The surface this binder covers is a mostly helical patch toward the C-terminal end of the target sequence, where acidic side chains lie among aromatic and small hydrophobic ones. The target is a DUF4351 domain-containing protein from [Eubacterium] hominis, possibly one domain of it, and the binder is an antibody Fv. All structures and binding effects here are computed predictions, not laboratory measurements.

Target sequence: RNIKEELCQKAKLKGIQQGQFHIIKQQIKKKYGKDETTWLKTLNQTQLEHITEFIFDYDSIEELKVAIEQIGN

Starting design: VH: EVQLVQSGAEVKKPGESLNISCKASGYSFTDYEIAWVRQLPGKGLEWMGIIRPDDSKIRYSPSFQGQVTISADKSISTAYLQWRSLKASDSAVYYCARNPIYGADLDLWGRGTLVTVSS VL: QSVLTQPPSVSGAPGQRVTISCAGSSSKVSSRPNVYWYQQLPGTAPKLLIYGNDKRPSGVPDRFSGSKSGTSASLAITGLQAEDEADYYCQSFIFTKKLITVFGTGTKVTVL

Structure prediction before any mutation:
Amino acid sequence: RNIKEELCQKAKLKGIQQGQFHIIKQQIKKKYGKDETTWLKTLNQTQLEHITEFIFDYDSIEELKVAIEQIGN
Amino acid sequence: EVQLVQSGAEVKKPGESLNISCKASGYSFTDYEIAWVRQLPGKGLEWMGIIRPDDSKIRYSPSFQGQVTISADKSISTAYLQWRSLKASDSAVYYCARNPIYGADLDLWGRGTLVTVSS
Amino acid sequence: QSVLTQPPSVSGAPGQRVTISCAGSSSKVSSRPNVYWYQQLPGTAPKLLIYGNDKRPSGVPDRFSGSKSGTSASLAITGLQAEDEADYYCQSFIFTKKLITVFGTGTKVTVL
Repeated sequence: RNIKEELCQKAKLKGIQQGQFHIIKQQIKKKYGKDETTWLKTLNQTQLEHITEFIFDYDSIEELKVAIEQIGN
Repeated sequence: EVQLVQSGAEVKKPGESLNISCKASGYSFTDYEIAWVRQLPGKGLEWMGIIRPDDSKIRYSPSFQGQVTISADKSISTAYLQWRSLKASDSAVYYCARNPIYGADLDLWGRGTLVTVSS
Repeated sequence: QSVLTQPPSVSGAPGQRVTISCAGSSSKVSSRPNVYWYQQLPGTAPKLLIYGNDKRPSGVPDRFSGSKSGTSASLAITGLQAEDEADYYCQSFIFTKKLITVFGTGTKVTVL
């Protein structure tokens, strides 16, 4: 019923978020040459969503991290 | 003891150069960035810029880009703020302050360096 | 350059609550960036009062609290005491091609 549909939507959302996480991890590795999996796991969804935009603007991983850390919920 | 010790007060004339310093002690210098903050007489705080001593990367406020030079010498745990040619409008108190290398909380401040520029 | 706007002054009697607003906008994000607060007692260097919107460093009394709602942040001082008479500054960020820190315009708190 409604519980079944809710569980299905949660599973679909989780799969999308895992895909976004993987893409972001690969973008960081491609641009900065770094594996930032541990750092990325500390971020909320809003912070993760901003990485794709900020990566164009910030030349170093250190600058990217400082900027992303200041994005609140 | 953990502190930032700033160089002493300066009395200068317009057109003179100046280099003021901020020496860190009691903590790992390269774990923190050093910011410079200006306070004009009777006015608020203005963030001028920041340096990461480990690799000497610098970010300037647009208002101060090209107006001052920020630098650091990690071998003596010291950051610097330098003018090539002072103006009377540079008369202010200048603070240094630190934040963690991946943070933005200025958790330790120097006492300030008073700079007076008058003819 | 962006400006974080604070009221120029607020006042209260001992024991009262005062609040200081901090308003501004980010150029590149829909969420309000993290906000930090500093106290500057007369003739002294600023001191970190609140970090990460609402967290207190060790040694800061719990009568100081920070909050953030939408595009506005607020510092509250409850149980106002004479030693709270100081200037207060918020700090936040502009997300350009480089991360730029900005301070608010400052608020003088007067204890009546």

Binder residues carry H: or L: for the heavy or light chain, and target residues have no prefix. Numbering runs sequentially along each chain rather than following an antibody scheme.

At the start, L:N34 in CDR-L1 and nearby L:Y36 hydrogen-bond to Q70. In CDR-L3, L:F93 rests against Q70, while L:F95 and L:L99 cover neighbouring hydrophobic residues. H:R52 meets E62, and H:Y102 lies against E62 and K65. Each mutant is made from the template, meaning the best design so far, and compared with it.

Does the H:E33Y/H:N99D/H:Y102F mutant gain or lose affinity for the target?

Result: It is predicted to lose affinity. Neither H:E33 nor H:N99 has a steady target contact, while H:Y102F removes the hydroxyl from the CDR-H3 ring beside E62 and K65. The mutant cannot be placed reliably on the target, so contacts do not reveal which mutation is responsible.

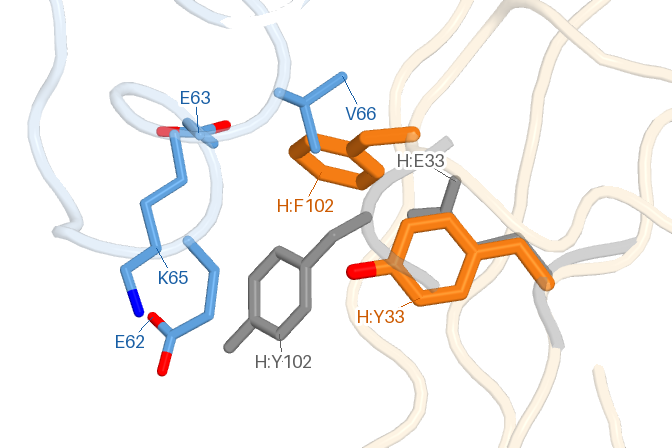
H:Y102F and H:E33Y overlaid on the template's pose near E62, E63, K65 and V66, with old side chains gray, new ones orange and target residues blue. Only one of the repeated predictions is pictured each time, with dashes for its possible hydrogen bonds; only those that persist from model to model count as bonds in the text.

How does L:T96S/L:L99V rate as a change to binding?

Result: Most likely neutral, by prediction, and the template stays. L:S96 keeps the hydrogen bond to Y58, which uses the binder's backbone and so need not depend on threonine's methyl group. The smaller L:V99 still covers V66 and A67, adding contact with Y58 and a backbone hydrogen bond to E63, while H:R59 settles against V66. These extra contacts bring no clear advantage.

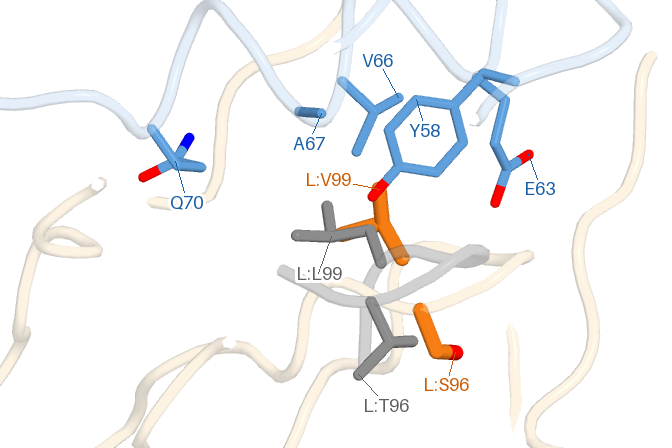
L:L99V and L:T96S with target residues Y58, E63, V66 and A67.

Where does L:F95T/L:L99Y stand relative to the template?

Result: Far behind in predicted binding. In the template, L:F95 lies against F54, A67, Q70 and I71, and L:L99 against V66 and A67. The mutant has no dependable bound arrangement. Threonine may cover too little of this hydrophobic patch, or tyrosine may be too bulky for the leucine's place.

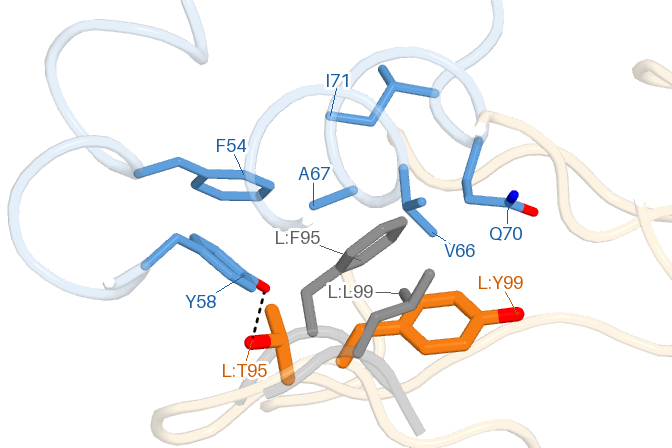
L:L99Y and L:F95T with target residues F54, V66, A67, Q70 and I71.

Is it true that H:G103E/L:N34D would leave binding unaffected?

Result: No, predicted binding drops sharply. H:G103 only grazes Q70, whereas L:N34 hydrogen-bonds to the backbones of E69 and Q70. How the mutant would sit is uncertain. Both mutations bring negative charge toward an acidic surface, and aspartate lacks asparagine's side-chain hydrogen-bond donor, either of which could contribute.

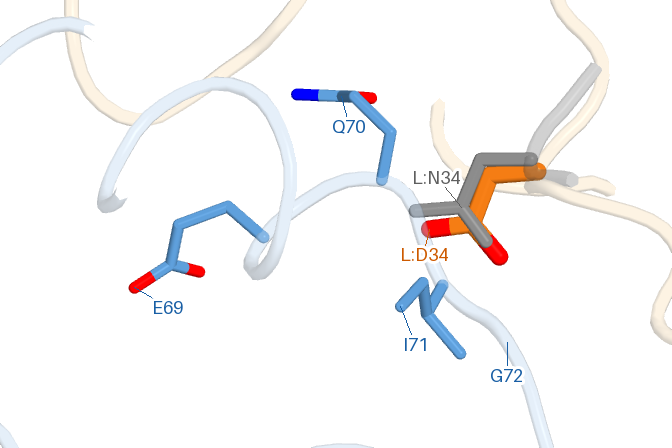
L:N34D overlaid on the template's pose beside E69, Q70, I71 and G72.

Would H:Y102K/L:F95Y be a step backward for this binder?

Result: Yes, modelled binding worsens. Lysine might seem suited to an acidic surface, but H:K102 gives up the tyrosine's contacts with E62 and K65 and merely brushes E69. L:Y95 keeps F54 but loses A67, Q70 and I71, perhaps because its hydroxyl fits poorly there. Packing thins at both sites, so neither alone can be blamed.

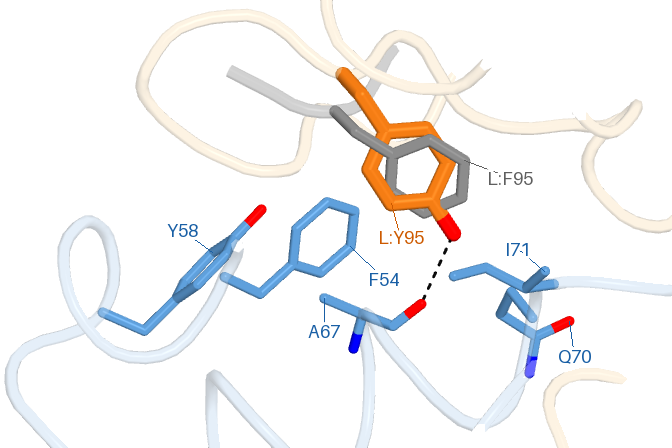
L:F95Y with target residues F54, Y58, A67, Q70 and I71.

Is affinity gained or lost with L:P33L/L:Y36N?

Result: A large loss is predicted. L:P33 has only glancing contact with Q70, while L:Y36 hydrogen-bonds to it. Asparagine is probably too short to reach as the tyrosine does, and leucine may reshape the loop, but the mutant yields no trustworthy complex in which to check.

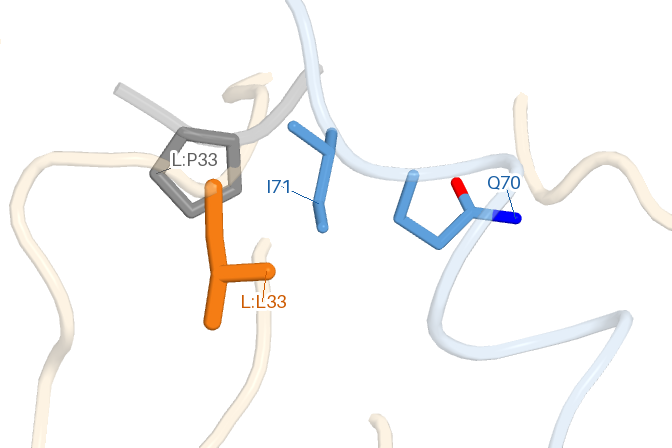
L:P33L with target residues Q70 and I71.

How should L:P33V/L:F93Y/L:T96I be rated?

Result: Most likely very harmful to predicted binding. In the template, L:P33 skims Q70, L:F93 presses against it, and the backbone of L:T96 bonds to Y58. No reliable placement emerges for the mutant. An added hydroxyl at L:93 could crowd the space around Q70, though the other mutations may matter too.

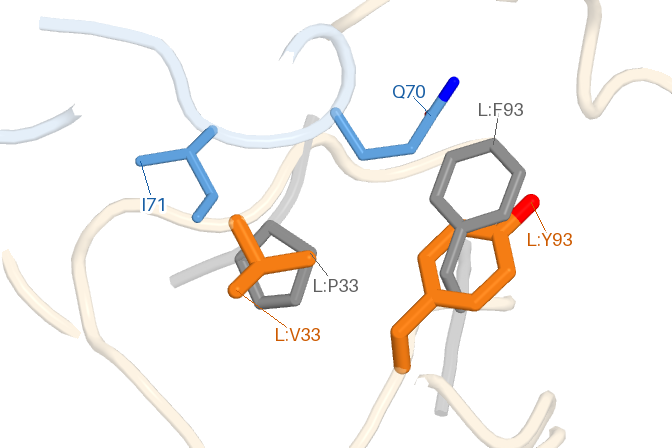
L:F93Y and L:P33V with target residues Q70 and I71.

Where does H:Y102V/L:V29L fall against the template?

Result: Behind it in computed binding. H:V102 retains K65 but no longer reaches E62, and L:V29L removes a faint contact with H50. A new hydrogen bond from L:R32 to the backbone of N73 does not make up the difference. Valine may be too small to replace the ring, although its effect is not isolated.

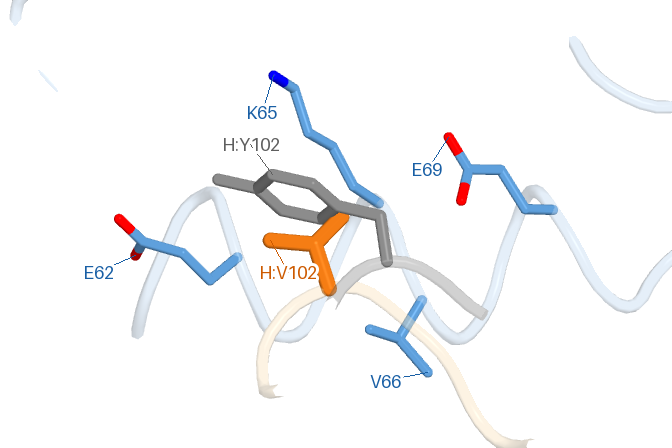
H:Y102V with target residues E62, K65, V66 and E69.

Would binding be unaffected by H:Y102D/L:F93Y?

Result: No, it is expected to fall steeply. The original rings lie against E62 and K65 from the heavy chain and Q70 from the light, and the mutant finds no convincing position. Aspartate beside E62 would plausibly be repelled. L:F93Y also appears in an earlier mutant that fares badly, but it has company in both.

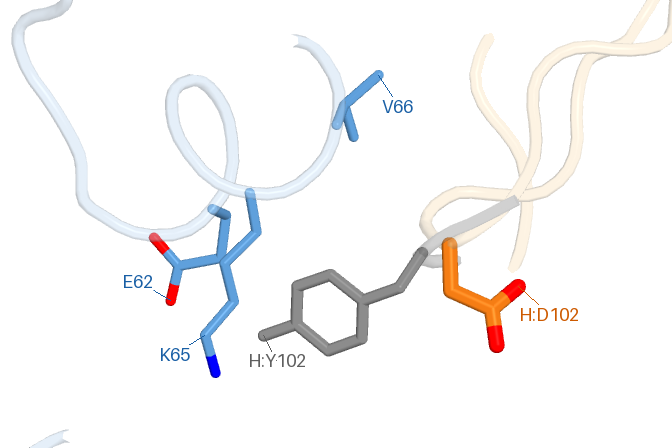
H:Y102D with target residues E62, K65 and V66.

Is L:S30H/L:R32S/L:P33A a step backward?

Result: No, it is a predicted step forward, and this mutant becomes the template. Where L:S30 hardly reaches H50, L:H30 hydrogen-bonds to it and lies against both H50 and I71. L:R32 only grazes G72, but L:S32 forms a backbone-to-backbone hydrogen bond with it and contacts I71. L:A33, like the proline, just brushes Q70.

Histidine offers both a flat ring and polar nitrogens, and replacing arginine and proline with small residues may let CDR-L1 approach more closely. The gain belongs to the mutations as a set, and all are carried forward.

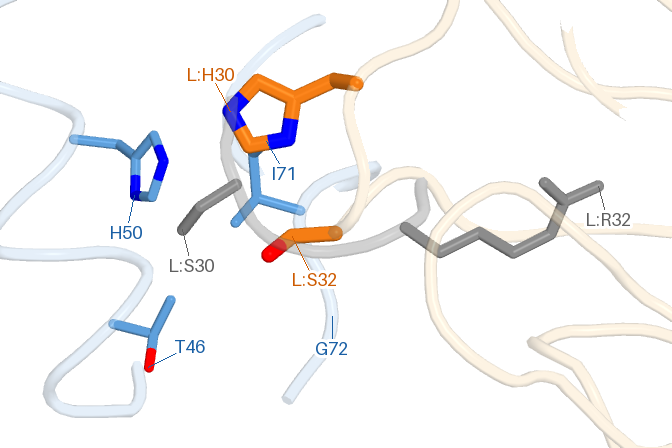
L:R32S and L:S30H with target residues T46, H50, I71 and G72.

Does L:A33D/L:Y36F/L:F93E gain or lose affinity?

Result: It loses a great deal of predicted affinity. All these positions border Q70 in the template, and the mutant's placement is unresolved. L:Y36F removes the hydroxyl that bonds to Q70, L:F93E replaces a packing ring with a charge, and L:A33D adds another acid. Burying carboxylates against an acidic target is probably costly.

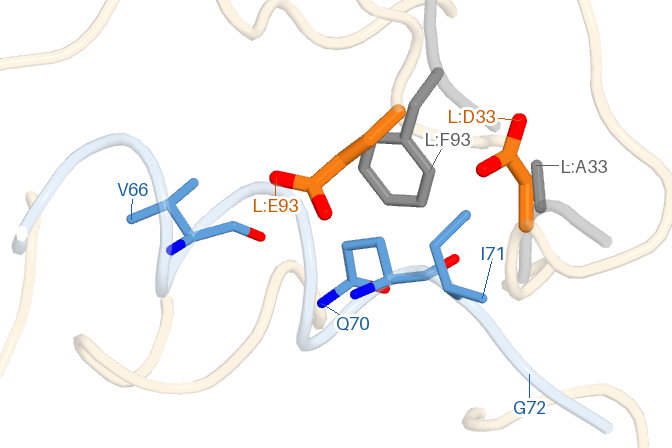
L:A33D and L:F93E overlaid on the template's pose near V66, Q70, I71 and G72.

How does H:A104L/L:F93H/L:K98P rate as a modification?

Result: Very harmful, most likely, according to the prediction. H:L104 and L:H93 touch Q70 as their predecessors do, but L:P98 loses the lysine's salt bridge to E63. L:H30 also leaves I71, L:N34 loses a hydrogen bond to Q70, and L:Y36 no longer packs against that residue.

New backbone-mediated hydrogen bonds link H:Y102 and L:N34 to Q70, and L:K97 meets D57, without compensating. The missing charge pair and a disturbed fit around Q70 are both plausible causes.

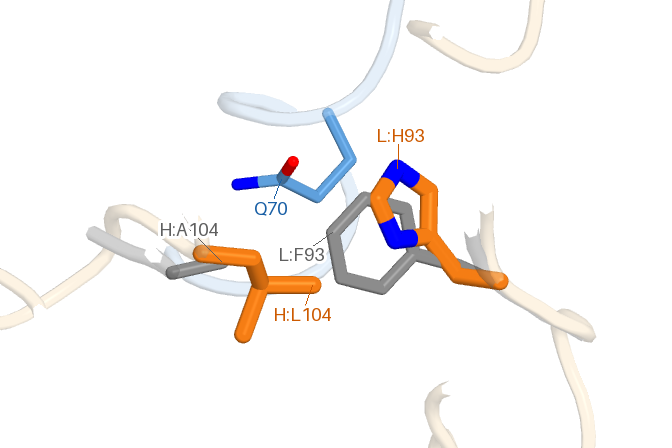
L:F93H and H:A104L with target residue Q70.

Where does H:R59F/L:K97W/L:L99K stand next to the template?

Result: Far behind in modelled binding. H:R59 lightly touches V66, and L:K97 skirts D57, Y58 and E63, whereas L:L99 sits against V66 and A67. With no credible bound structure for the mutant, the cause is open. Lysine puts a charge on a hydrophobic spot, and the new aromatics may crowd the rim.

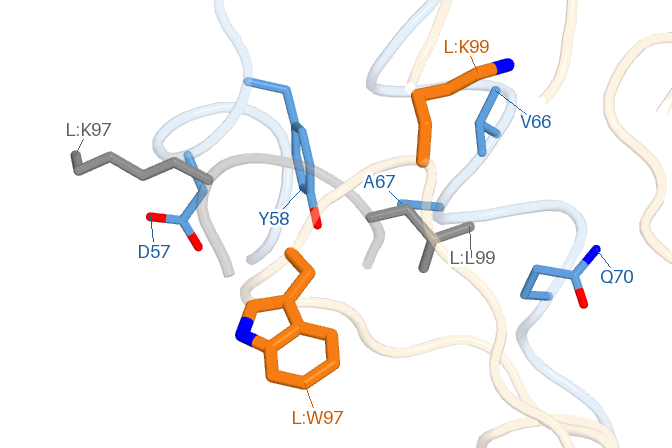
L:L99K and L:K97W with target residues D57, Y58, V66 and A67.

Is it true that H:Y102D/L:A33H leaves binding as it is?

Result: No, a large drop is predicted. In this template H:Y102 spans E62, K65 and V66, and L:A33 scarcely meets Q70. The mutant cannot be positioned with confidence. Another poor outcome with H:D102 fits the idea that a short acid is unwelcome near E62, though histidine may also crowd CDR-L1.

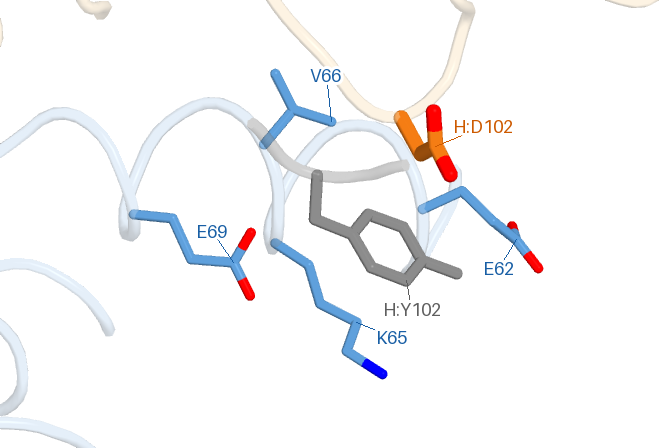
H:Y102D with target residues E62, K65, V66 and E69.

Would L:Y36R/L:T96S set this binder back?

Result: Yes, predicted binding worsens. L:R36 still hydrogen-bonds to Q70, and L:S96 to Y58, but their surroundings shift. H:A104 loses Q70, and L:N34 loses hydrogen bonds to Q70 and the E69 backbone, although H:Y102 gains a backbone bond to Q70. Since L:T96S appears in an earlier neutral mutant, arginine is the likelier cause, perhaps supplying tyrosine's bond without its shape.

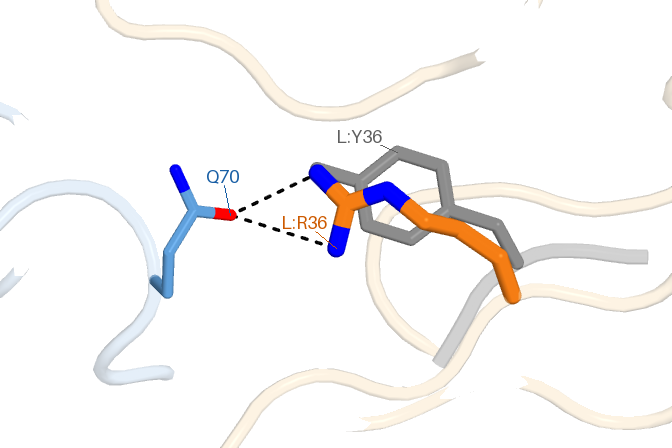
L:Y36R with target residue Q70.

Does the L:N34L/L:T96S mutant gain or lose affinity?

Result: It gains predicted affinity and becomes the template. L:L34 gives up asparagine's side-chain hydrogen bonds to Q70 and the E69 backbone, but keeps the backbone-to-backbone bond with Q70 and now lies across Q70, I71 and G72. L:S96 preserves the bond to Y58, and L:Y36 keeps its hydrogen bond to Q70 while losing its packing there.

Broader nonpolar contact may outweigh polar bonds that must compete with water. The contacts point toward L:N34L, though neither mutation is tried alone.

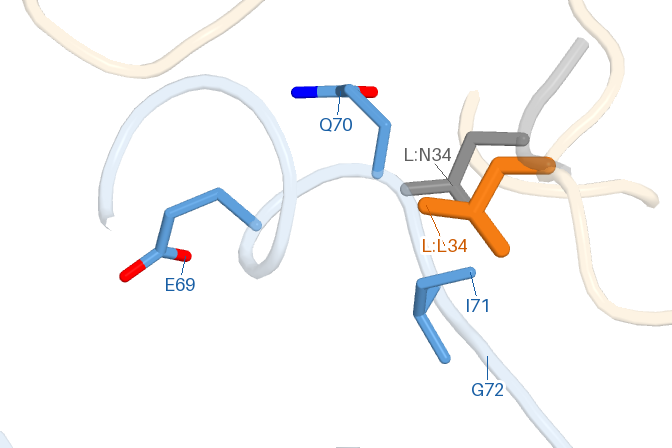
L:N34L with target residues E69, Q70, I71 and G72.

Which design is best overall?

It is the one carrying L:S30H/L:R32S/L:P33A/L:N34L/L:T96S, with the heavy chain unchanged. Its predicted binding is far better than the starting design's, and its interface is modelled with moderate confidence.

Final design: VH: EVQLVQSGAEVKKPGESLNISCKASGYSFTDYEIAWVRQLPGKGLEWMGIIRPDDSKIRYSPSFQGQVTISADKSISTAYLQWRSLKASDSAVYYCARNPIYGADLDLWGRGTLVTVSS VL: QSVLTQPPSVSGAPGQRVTISCAGSSSKVHSSALVYWYQQLPGTAPKLLIYGNDKRPSGVPDRFSGSKSGTSASLAITGLQAEDEADYYCQSFIFSKKLITVFGTGTKVTVL

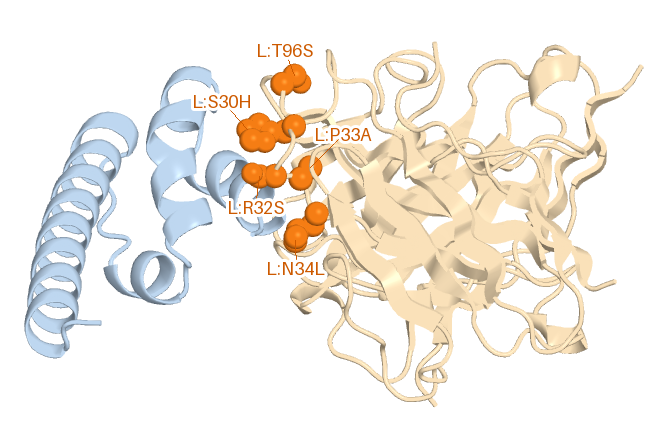
The whole final complex, with the target pale blue, the binder pale orange and side chains that differ from the start as orange spheres.

What does this target want from a binder?

The predictions favor a close fit around Q70, with a hydrogen-bonding tyrosine at L:36, phenylalanine at L:93 and a small alanine at H:104. They favor phenylalanine at L:95 over F54, A67 and I71, and an aliphatic residue, leucine or apparently valine, at L:99 over V66 and A67. Serine or threonine at L:96 supports the backbone bond to Y58. On the heavy chain, H:Y102 covers K65 and V66, while H:R52 meets E62.

The predicted gains accompany closer contact between CDR-L1 and H50, I71 and G72, with histidine at L:30, small residues at L:32 and L:33, and leucine at L:34.

The predictions disfavor new acids near E62 or Q70, lysine or tyrosine at L:99, and replacement of the interface aromatics, even by close relatives. Because every mutant combines mutations, these preferences for individual positions remain inferences.